Researcher: Which surface of the target, a macro domain-containing protein, does the binder cover?

Modeller: A helix, the strand beside it and the loop joining them. The binder pairs one of its own strands with the target's and rests its helix against the target's helix. The structures and binding changes all come from computation, and none is measured.

Researcher: The target sequence is MLKYKIGDLLQAEVDAIAHCCNCFCTMGSGIAPKIKKEWPEVYAADCATRKGDRTKLGTFTKAIVEDGEFTVYNLYGQYGYSKRDSGIRDLDYDAIFDALDAMGDDVIACGGKTVGLPLIGCGLAGGKWSVVEAMIQETLVAKGLEVTIFKLN

The starting design, a 65-residue minibinder, is MKEYSFLDFDIKLKDSPNGNELEFETKKFKVVIPYKDTYLPPDLSEEEFKKYIESLAELLKKLTQ

The predicted pose of the binder on its target:
């Protein structure tokens, strides 16, 4: 089931949350700086990967925080972040689909049931929400996970 | 090598549905990262691989201090 809520993703009462990461270990824009400030472990997981490695596309890193009760996923759904300077989409639809699919399996394997997401990939990365929402339905929701989309308004 | 401790991390190499993963666990948190053989030298010794993993643990400790 997919539902929408106005609220703070970082305060969500869910088993896991995710956000879209580039492959350059920046966590510098969008919701990423807030995640980095709240849980330095999440940024550390991203930084433990090879900067600029295209093979990260479609995968994730994660940190389990709050004494093992809460997991934050870095989903590698875009390579860079510079195409937006030319009005071109940075979000890689195949990569974000594969990363969501892999995350869904991992959440279930770890005994999780509930997932919180922002409008993932659809801010600076330039994704179209109707496309990404369909992907969430086909991956996370189809696996039986309860997904809540957190919006500011 | 499958599992050992370094810098207060319990470090584990495991297979998962998403491929091979490195797991770094402390009492407060756990970090899980995939790795791929394609960005490691093809003739990497067990000792060289251990040094690589320990360099990651040092980075994680620095960033989470």
């Amino acid at each position: 089931m997919l539902k929408y809520k106005i609220g703070d993703l970082l305060q969500a009462e869910v088993d896991a949350i995710a956000h879209c990461c580039n492959c350059f270990c920046t966590m510098g824009s969008g919701i990423a700086p807030k995640i980095k400030k709240e849980w330095p472990e999440v940024y550390a997981a991203d930084c433990a990967t090879r900067k600029g490695d295209r093979t990260k596309l479609g995968t994730f890193t994660k940190a389990i925080v709050e004494d093992g009760e809460f997991t934050v996923y870095n989903l590698y759904g875009q390579y860079g972040y510079s195409k937006r300077d030319s009005g071109i989409r940075d979000l890689d639809y195949d990569a974000i689909f594969d990363a969501l699919d892999a995350m869904g399996d991992d959440v279930i394997a770890c005994g999780g049931k509930t997932v919180g997401l922002p409008l993932i990939g659809c801010g600076l990365a330039g994704g179209k929400w109707s496309v990404v929402e369909a992907m969430i339905q086909e991956t996370l929701v189809a696996k039986g996970l309860e997904v809540t989309i957190f919006k500011l308004n | 090598m499958k599992e050992y401790s370094f810098l207060d991390f319990d470090i584990k190499l495991k297979d998962s549905p998403n491929g091979n993963e490195l797991e770094f666990e402390t009492k407060k948190f756990k970090v899980v990262i995939p790795y791929k053989d394609t960005y490691l030298p093809p003739d990497l010794s067990e000792e060289e691989f251990k040094k690589y993993i320990e360099s990651l643990a040092e980075l994680l400790k620095k960033l989470t201090q």

Binder Glu46, in the helix, has no steady target contact. Does Glu46Asp compromise recognition of the target?

Modeller: No, predicted recognition is about the same, so the running best stays. The shorter acid makes no steady contact either, though binder Lys36 gains a hydrogen bond to the backbone of target Thr55.

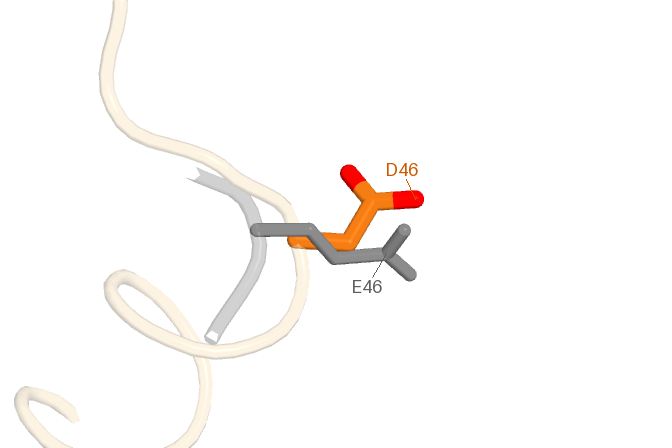
Glu46Asp, with no target residue near enough to draw; close-ups show old side chains in gray, new ones in orange and target residues in blue. These views use one predicted model apiece and draw its polar contacts as dashes; the discussion ignores those that don't recur across predictions.

Researcher: Binder Phe29, strand residue Val31 and loop residue Tyr39 touch target Glu41, Ala45 and Asp53, respectively. Does the Phe29Lys, Val31Leu, Tyr39Glu variant bind more tightly than the running best?

Modeller: No; predicted binding is weaker, with no reliable placement on the target. An acid near target Asp53 or extra bulk against Ala45 might be responsible, but the changes can't be separated.

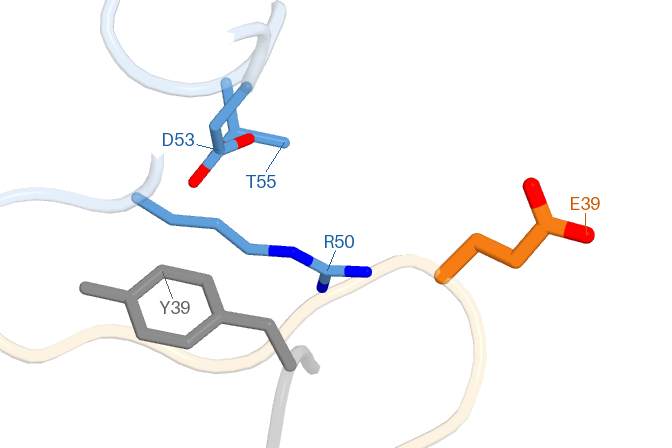
Tyr39Glu near target Arg50, Asp53 and Thr55, overlaid on the earlier pose.

Researcher: Binder Leu60, in the helix, rests on target Ala44. Is binding lost with Leu60Val plus Phe29Arg and Val31Lys, at the positions touching target Glu41 and Ala45?

Modeller: Yes, predicted binding declines, and the docking is uncertain. Positive charges might seem suited to target Glu41, but together these changes probably sacrifice too much nonpolar packing.

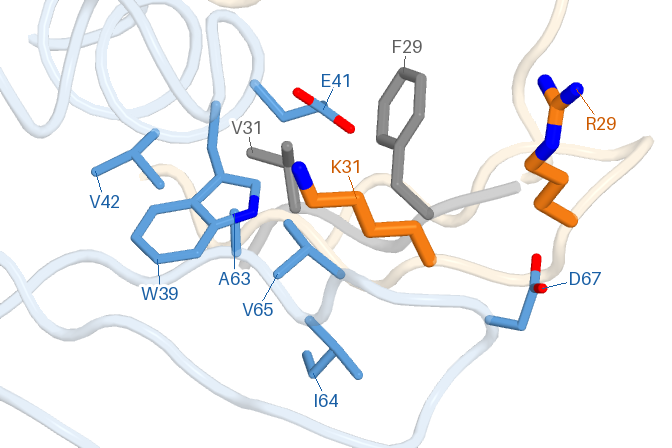
Phe29Arg and Val31Lys near target Glu41, Val42 and Ile64, overlaid on the earlier pose.

Researcher: Binder Leu59, also in the helix, touches target Cys47. Does Leu59Trp compromise recognition?

Modeller: Yes, in the prediction it does, and no dependable pose emerges. The indole may be too large to fit between the helices.

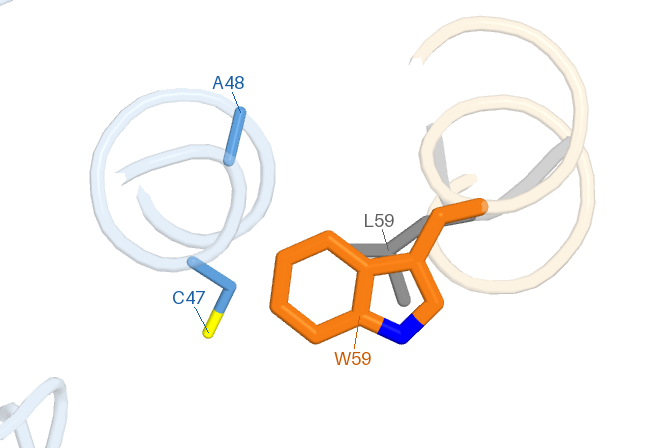
Leu59Trp beside target Cys47 and Ala48.

Researcher: Along the binder's strand, Lys30 packs against target Ile64 and pairs with its backbone, Val31 meets target Ala45, and Pro34 grazes target Phe60 and Thr61. Does Lys30Tyr, Val31Lys, Pro34Lys bind more tightly?

Modeller: No; modelled binding is weaker and the pose uncertain. Lysine at 31 could bury a charge against the target's helix, though either companion change may matter.

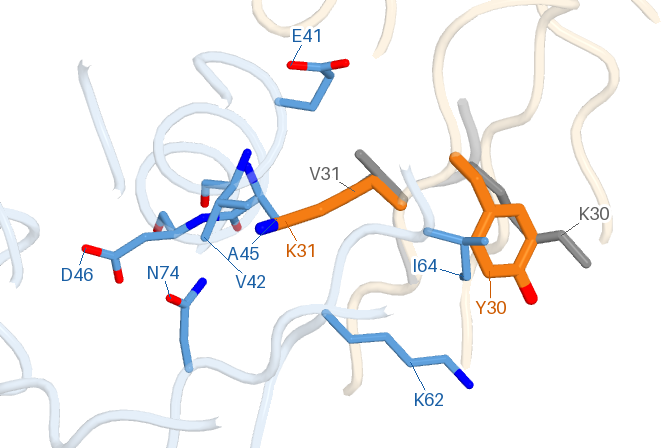
Val31Lys and Lys30Tyr near target Ala45, Lys62 and Ile64, overlaid on the earlier pose.

Researcher: Binder Phe29 sits in a loop against target Glu41. Is binding lost with Phe29Trp?

Modeller: No, the model predicts a gain, making this the running best. Tryptophan keeps that contact, and binder Lys28 adds a backbone hydrogen bond with target Asp67, while binder Asn18 leaves target Ala102. The broader ring may cover the glutamate's carbon chain better in this setting.

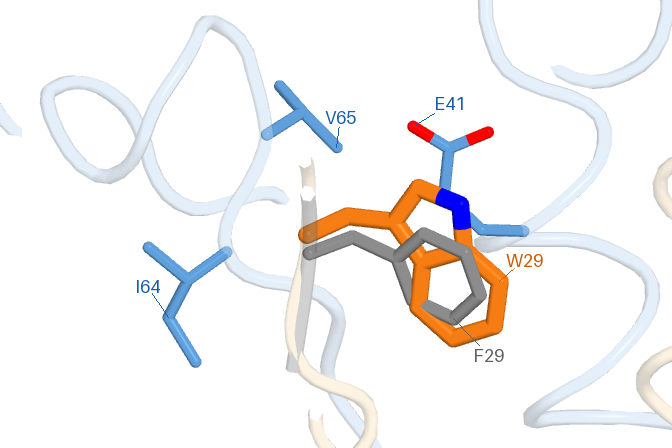
Phe29Trp beside target Glu41, Ile64 and Val65.

Researcher: Binder Ile33, on the strand, contacts target Ala48 and Thr61. Does Ile33Phe compromise recognition?

Modeller: Yes, predicted recognition suffers, and the binder has no convincing position. The space between the target's helix and strand is probably too tight for a ring.

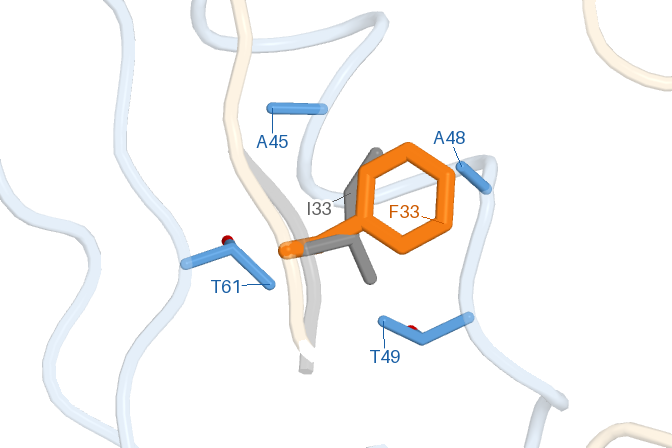
Ile33Phe among target Ala45, Ala48, Thr49 and Thr61.

Researcher: Take that same isoleucine, against target Ala48 and Thr61, and the noncontacting binder Glu46. Does Ile33Val with Glu46Asp bind more tightly?

Modeller: Yes, much more tightly in the prediction, and it becomes the running best. Valine keeps those contacts and adds target Ala45, while binder Asp46 makes no steady contact. Since Glu46Asp alone did little, I suspect the smaller side chain at 33 lets the strand sit closer.

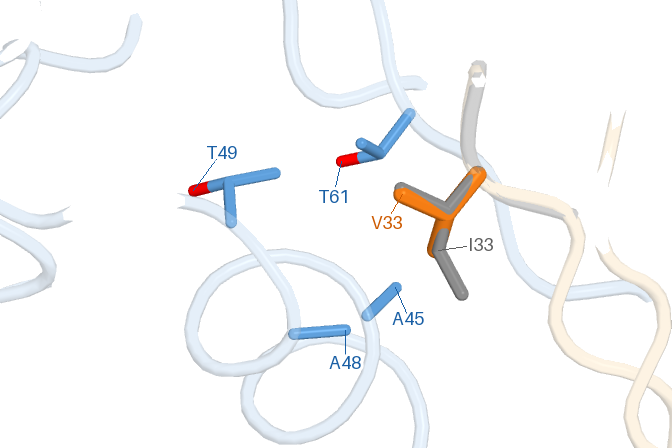
Ile33Val among target Ala45, Ala48, Thr49 and Thr61.

Researcher: Binder Trp29 still lies against target Glu41. Is binding lost with the reversal Trp29Phe?

Modeller: Yes, predicted binding declines sharply. Phenylalanine keeps the contact, but binder Asp37 loses its packing against target Thr49 and Lys56 and its backbone bond with Arg50. Binder Tyr39 gains hydrogen bonds to target Arg50 and Asp53. The ring may affect how the distant loop sits, though local contacts don't explain how.

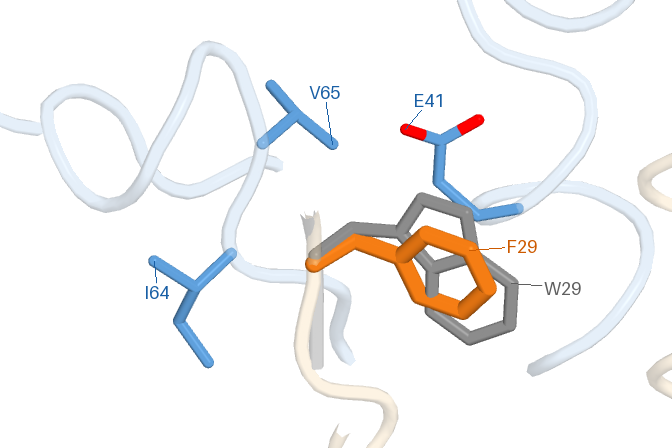
Trp29Phe beside target Glu41, Ile64 and Val65.

Researcher: Binder Val33 touches target Ala45, Ala48 and Thr61. Does Val33Ile compromise recognition?

Modeller: Yes, modelled recognition is poorer. Isoleucine loses target Ala45, although binder Val31 picks up target Ala63. This isolates position 33 and supports the idea that even one extra carbon spoils the fit.

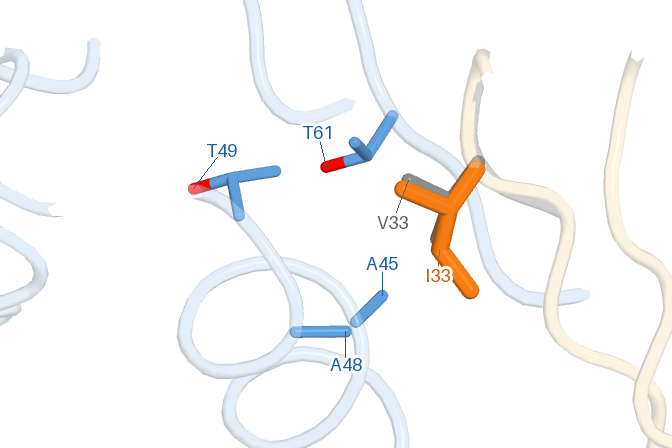
Val33Ile among target Ala45, Ala48, Thr49 and Thr61.

Researcher: Binder Trp29 meets target Glu41, and binder Lys30 pairs with target Ile64. In the binder's loop, Asp37 packs against target Thr49 and Lys56 and hydrogen-bonds to Thr59 and the Arg50 backbone. Does Trp29Ile, Lys30Gln, Asp37Val bind more tightly?

Modeller: No; predicted binding is far weaker, without a trustworthy pose. Valine's side chain can't hydrogen-bond, and the ring at 29 is gone too, so both ends of the interface may loosen.

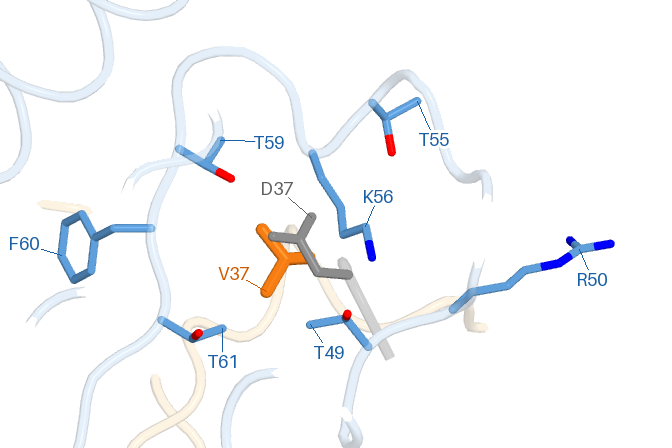
Asp37Val near target Thr49, Arg50, Lys56 and Thr59.

Researcher: Binder loop residue Asn18 brushes target Phe60 and Ala102, while the binder's strand residue Glu25 and helix residue Tyr52 make no steady contact. Is binding lost with Asn18Phe, Glu25Lys and Tyr52His?

Modeller: Yes, computed binding declines. The phenylalanine packs against target Thr59, Phe60 and Ala102, and the other new residues stay clear. Binder Leu59 touches target Cys47, but binder Asp37 now lies near target Asp53, so repulsion may offset the added packing.

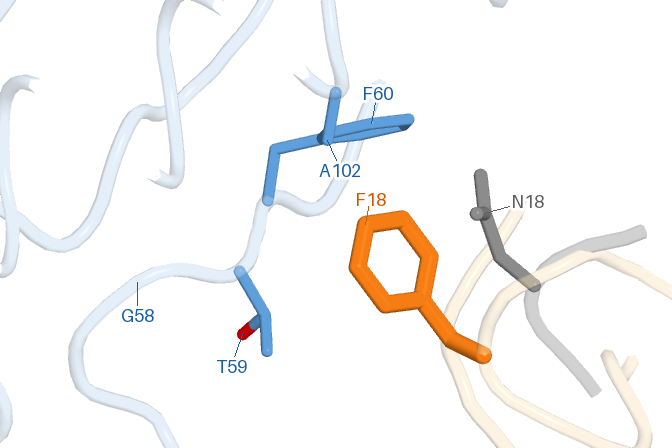
Asn18Phe beside target Gly58, Thr59, Phe60 and Ala102.

Researcher: Binder Leu63, near the end of the helix, covers target Tyr43, Ala44 and Cys47. Does Leu63Ala compromise recognition?

Modeller: Yes, severely, the model predicts. Alanine reaches only target Ala44. Binder Leu59 and Thr64 gain contacts with target Cys47 and Pro40, respectively, but apparently can't replace leucine's hydrophobic cover.

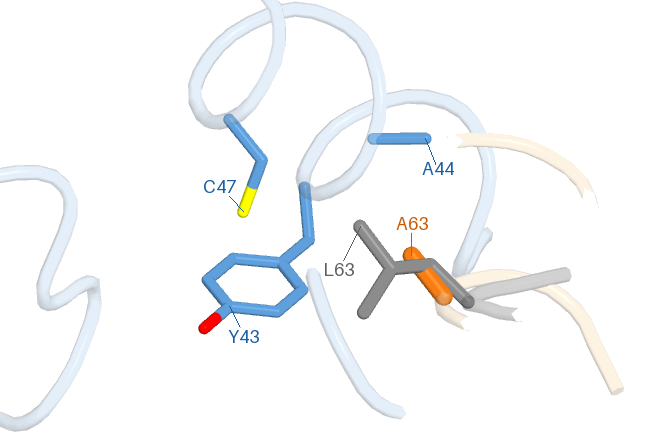
Leu63Ala facing target Tyr43, Ala44 and Cys47.

Researcher: Binder Tyr39 now only skims target Ala48 and Arg50. Does Tyr39Leu bind more tightly?

Modeller: No; binding is expected to be far weaker. Leucine grazes target Asp53 and Thr55, and binder Leu59 touches target Cys47. However, binder Val33 loses target Ala45, and binder Asp37 loses target Thr49 and the Arg50 backbone bond. Tyrosine may hold the loop in shape for its neighbours.

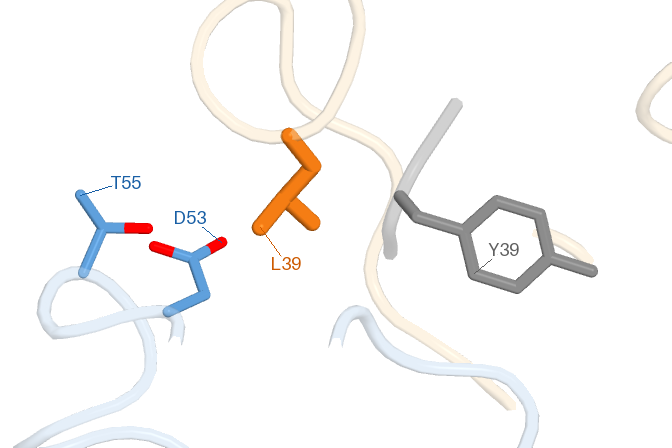
Tyr39Leu near target Asp53 and Thr55, with the earlier binder overlaid on the new pose.

Researcher: The binder's strand residue Asp10 and loop residue Thr26 have no steady target contact, and its Trp29 touches target Glu41. Is binding lost with Asp10Lys, Thr26Asn and Trp29Phe?

Modeller: No, a gain is predicted, and this becomes the running best. Phenylalanine keeps target Glu41, the other new residues make no steady contact, and binder Lys28 loses its backbone bond with target Asp67. Trp29Phe alone fared much worse, so one or both companions apparently compensate. The contacts don't show how.

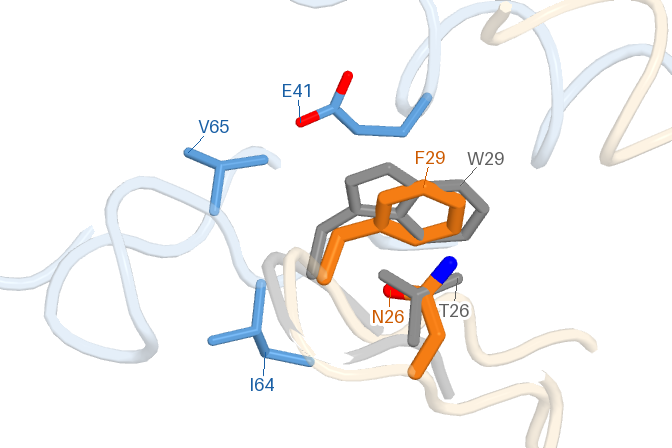
Trp29Phe and Thr26Asn, with target Glu41, Ile64 and Val65.

Researcher: Binder Val31 now contacts target Glu41 and Ala45. Does Val31Tyr compromise recognition?

Modeller: Yes, predicted recognition drops steeply, with no reliable docking. Tyrosine probably pushes the strand away from the target's helix. Limited room would also fit the variants carrying leucine or lysine here.

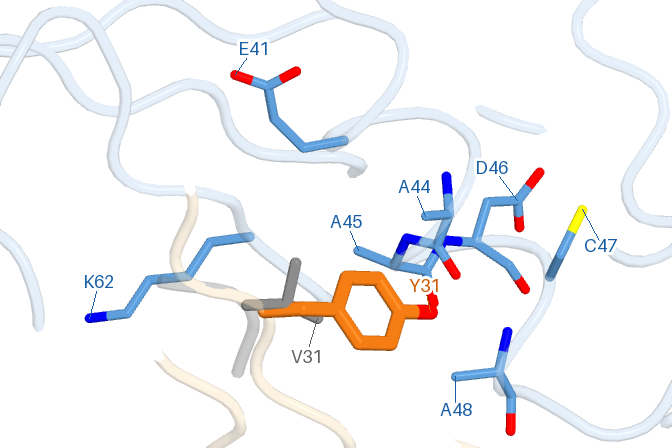
Val31Tyr near target Glu41, Ala44 and Ala45, overlaid on the earlier pose.

Researcher: Binder Pro34 lightly touches target Phe60 and Thr61, binder Tyr39 skims target Cys47, Ala48 and Arg50, and binder Leu60 rests on target Ala44. Does Pro34Trp, Tyr39Glu, Leu60Tyr bind more tightly?

Modeller: No; modelled binding is far weaker and the placement unresolved. The added rings could crowd the interface while the loop loses its tyrosine, but no single cause is isolated.

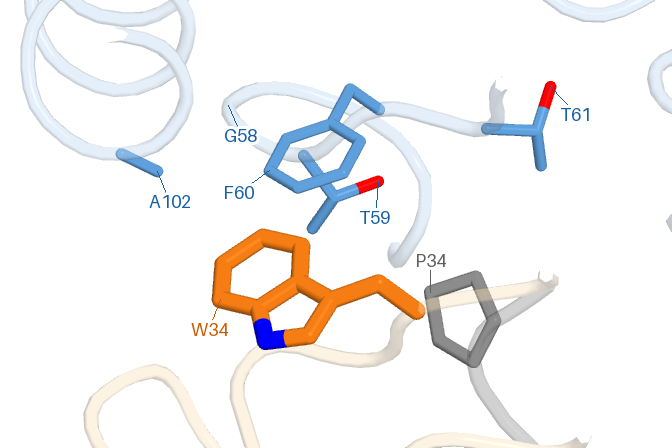
Pro34Trp near target Thr59, Phe60, Thr61 and Ala102.

Researcher: Binder Lys30 pairs with target Ile64, binder Asp37 engages target Thr49, Arg50, Lys56 and Thr59, and binder Leu56, in the helix, touches target Ala48. Is binding lost with Lys30Trp, Asp37Thr and Leu56Val?

Modeller: Yes, predicted binding falls greatly, leaving no credible pose. Threonine lacks aspartate's charge and valine has less reach than leucine; either could contribute, as could the bulky tryptophan.

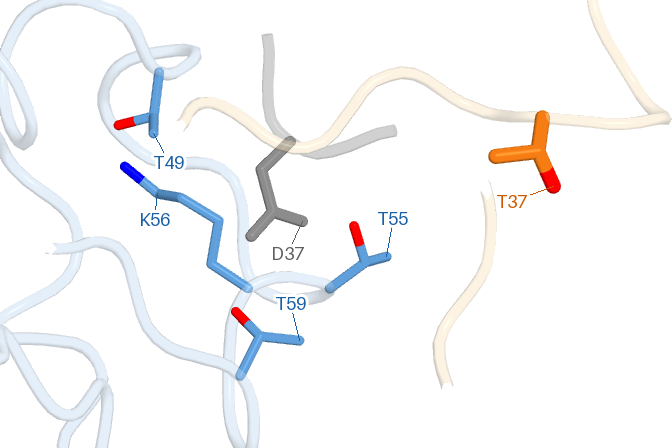
Asp37Thr near target Thr49, Thr55, Lys56 and Thr59, overlaid on the earlier pose.

Researcher: Which design is best overall?

Modeller: The one carrying Asp10Lys, Thr26Asn, Ile33Val and Glu46Asp, with phenylalanine restored at 29. Its interface is confidently modelled, and its predicted binding is far better than the starting design's.

Its sequence is MKEYSFLDFKIKLKDSPNGNELEFENKKFKVVVPYKDTYLPPDLSDEEFKKYIESLAELLKKLTQ

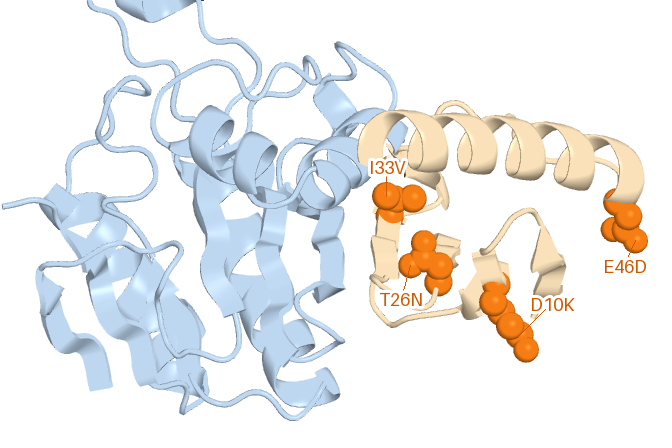
The final complex, with the target pale blue, the binder pale orange and side chains that differ from the start as orange spheres.

Researcher: What does this target want from a binder?

Modeller: The predictions favor a closely fitted strand, with binder Lys30 and Val32 pairing through their backbones with target Ile64 and Lys62. Small, branched valines suit binder positions 31 and 33, facing the target's alanine-rich helix. An aromatic ring at binder position 29 covers target Glu41, though which ring does better depends on the remaining sequence.

On the binder's helix, they favor leucines at 56, 60 and 63, against target Ala48, Ala44 and the Tyr43/Cys47 patch, with the clearest evidence for 63. In the binder's loop, they favor keeping Tyr39 and the hydrogen-bonding Asp37, although the aspartate was never changed alone.

They argue against larger side chains at binder positions 31 and 33, tryptophan at 59, trimming Leu63, and replacing Tyr39 merely because it touches so little.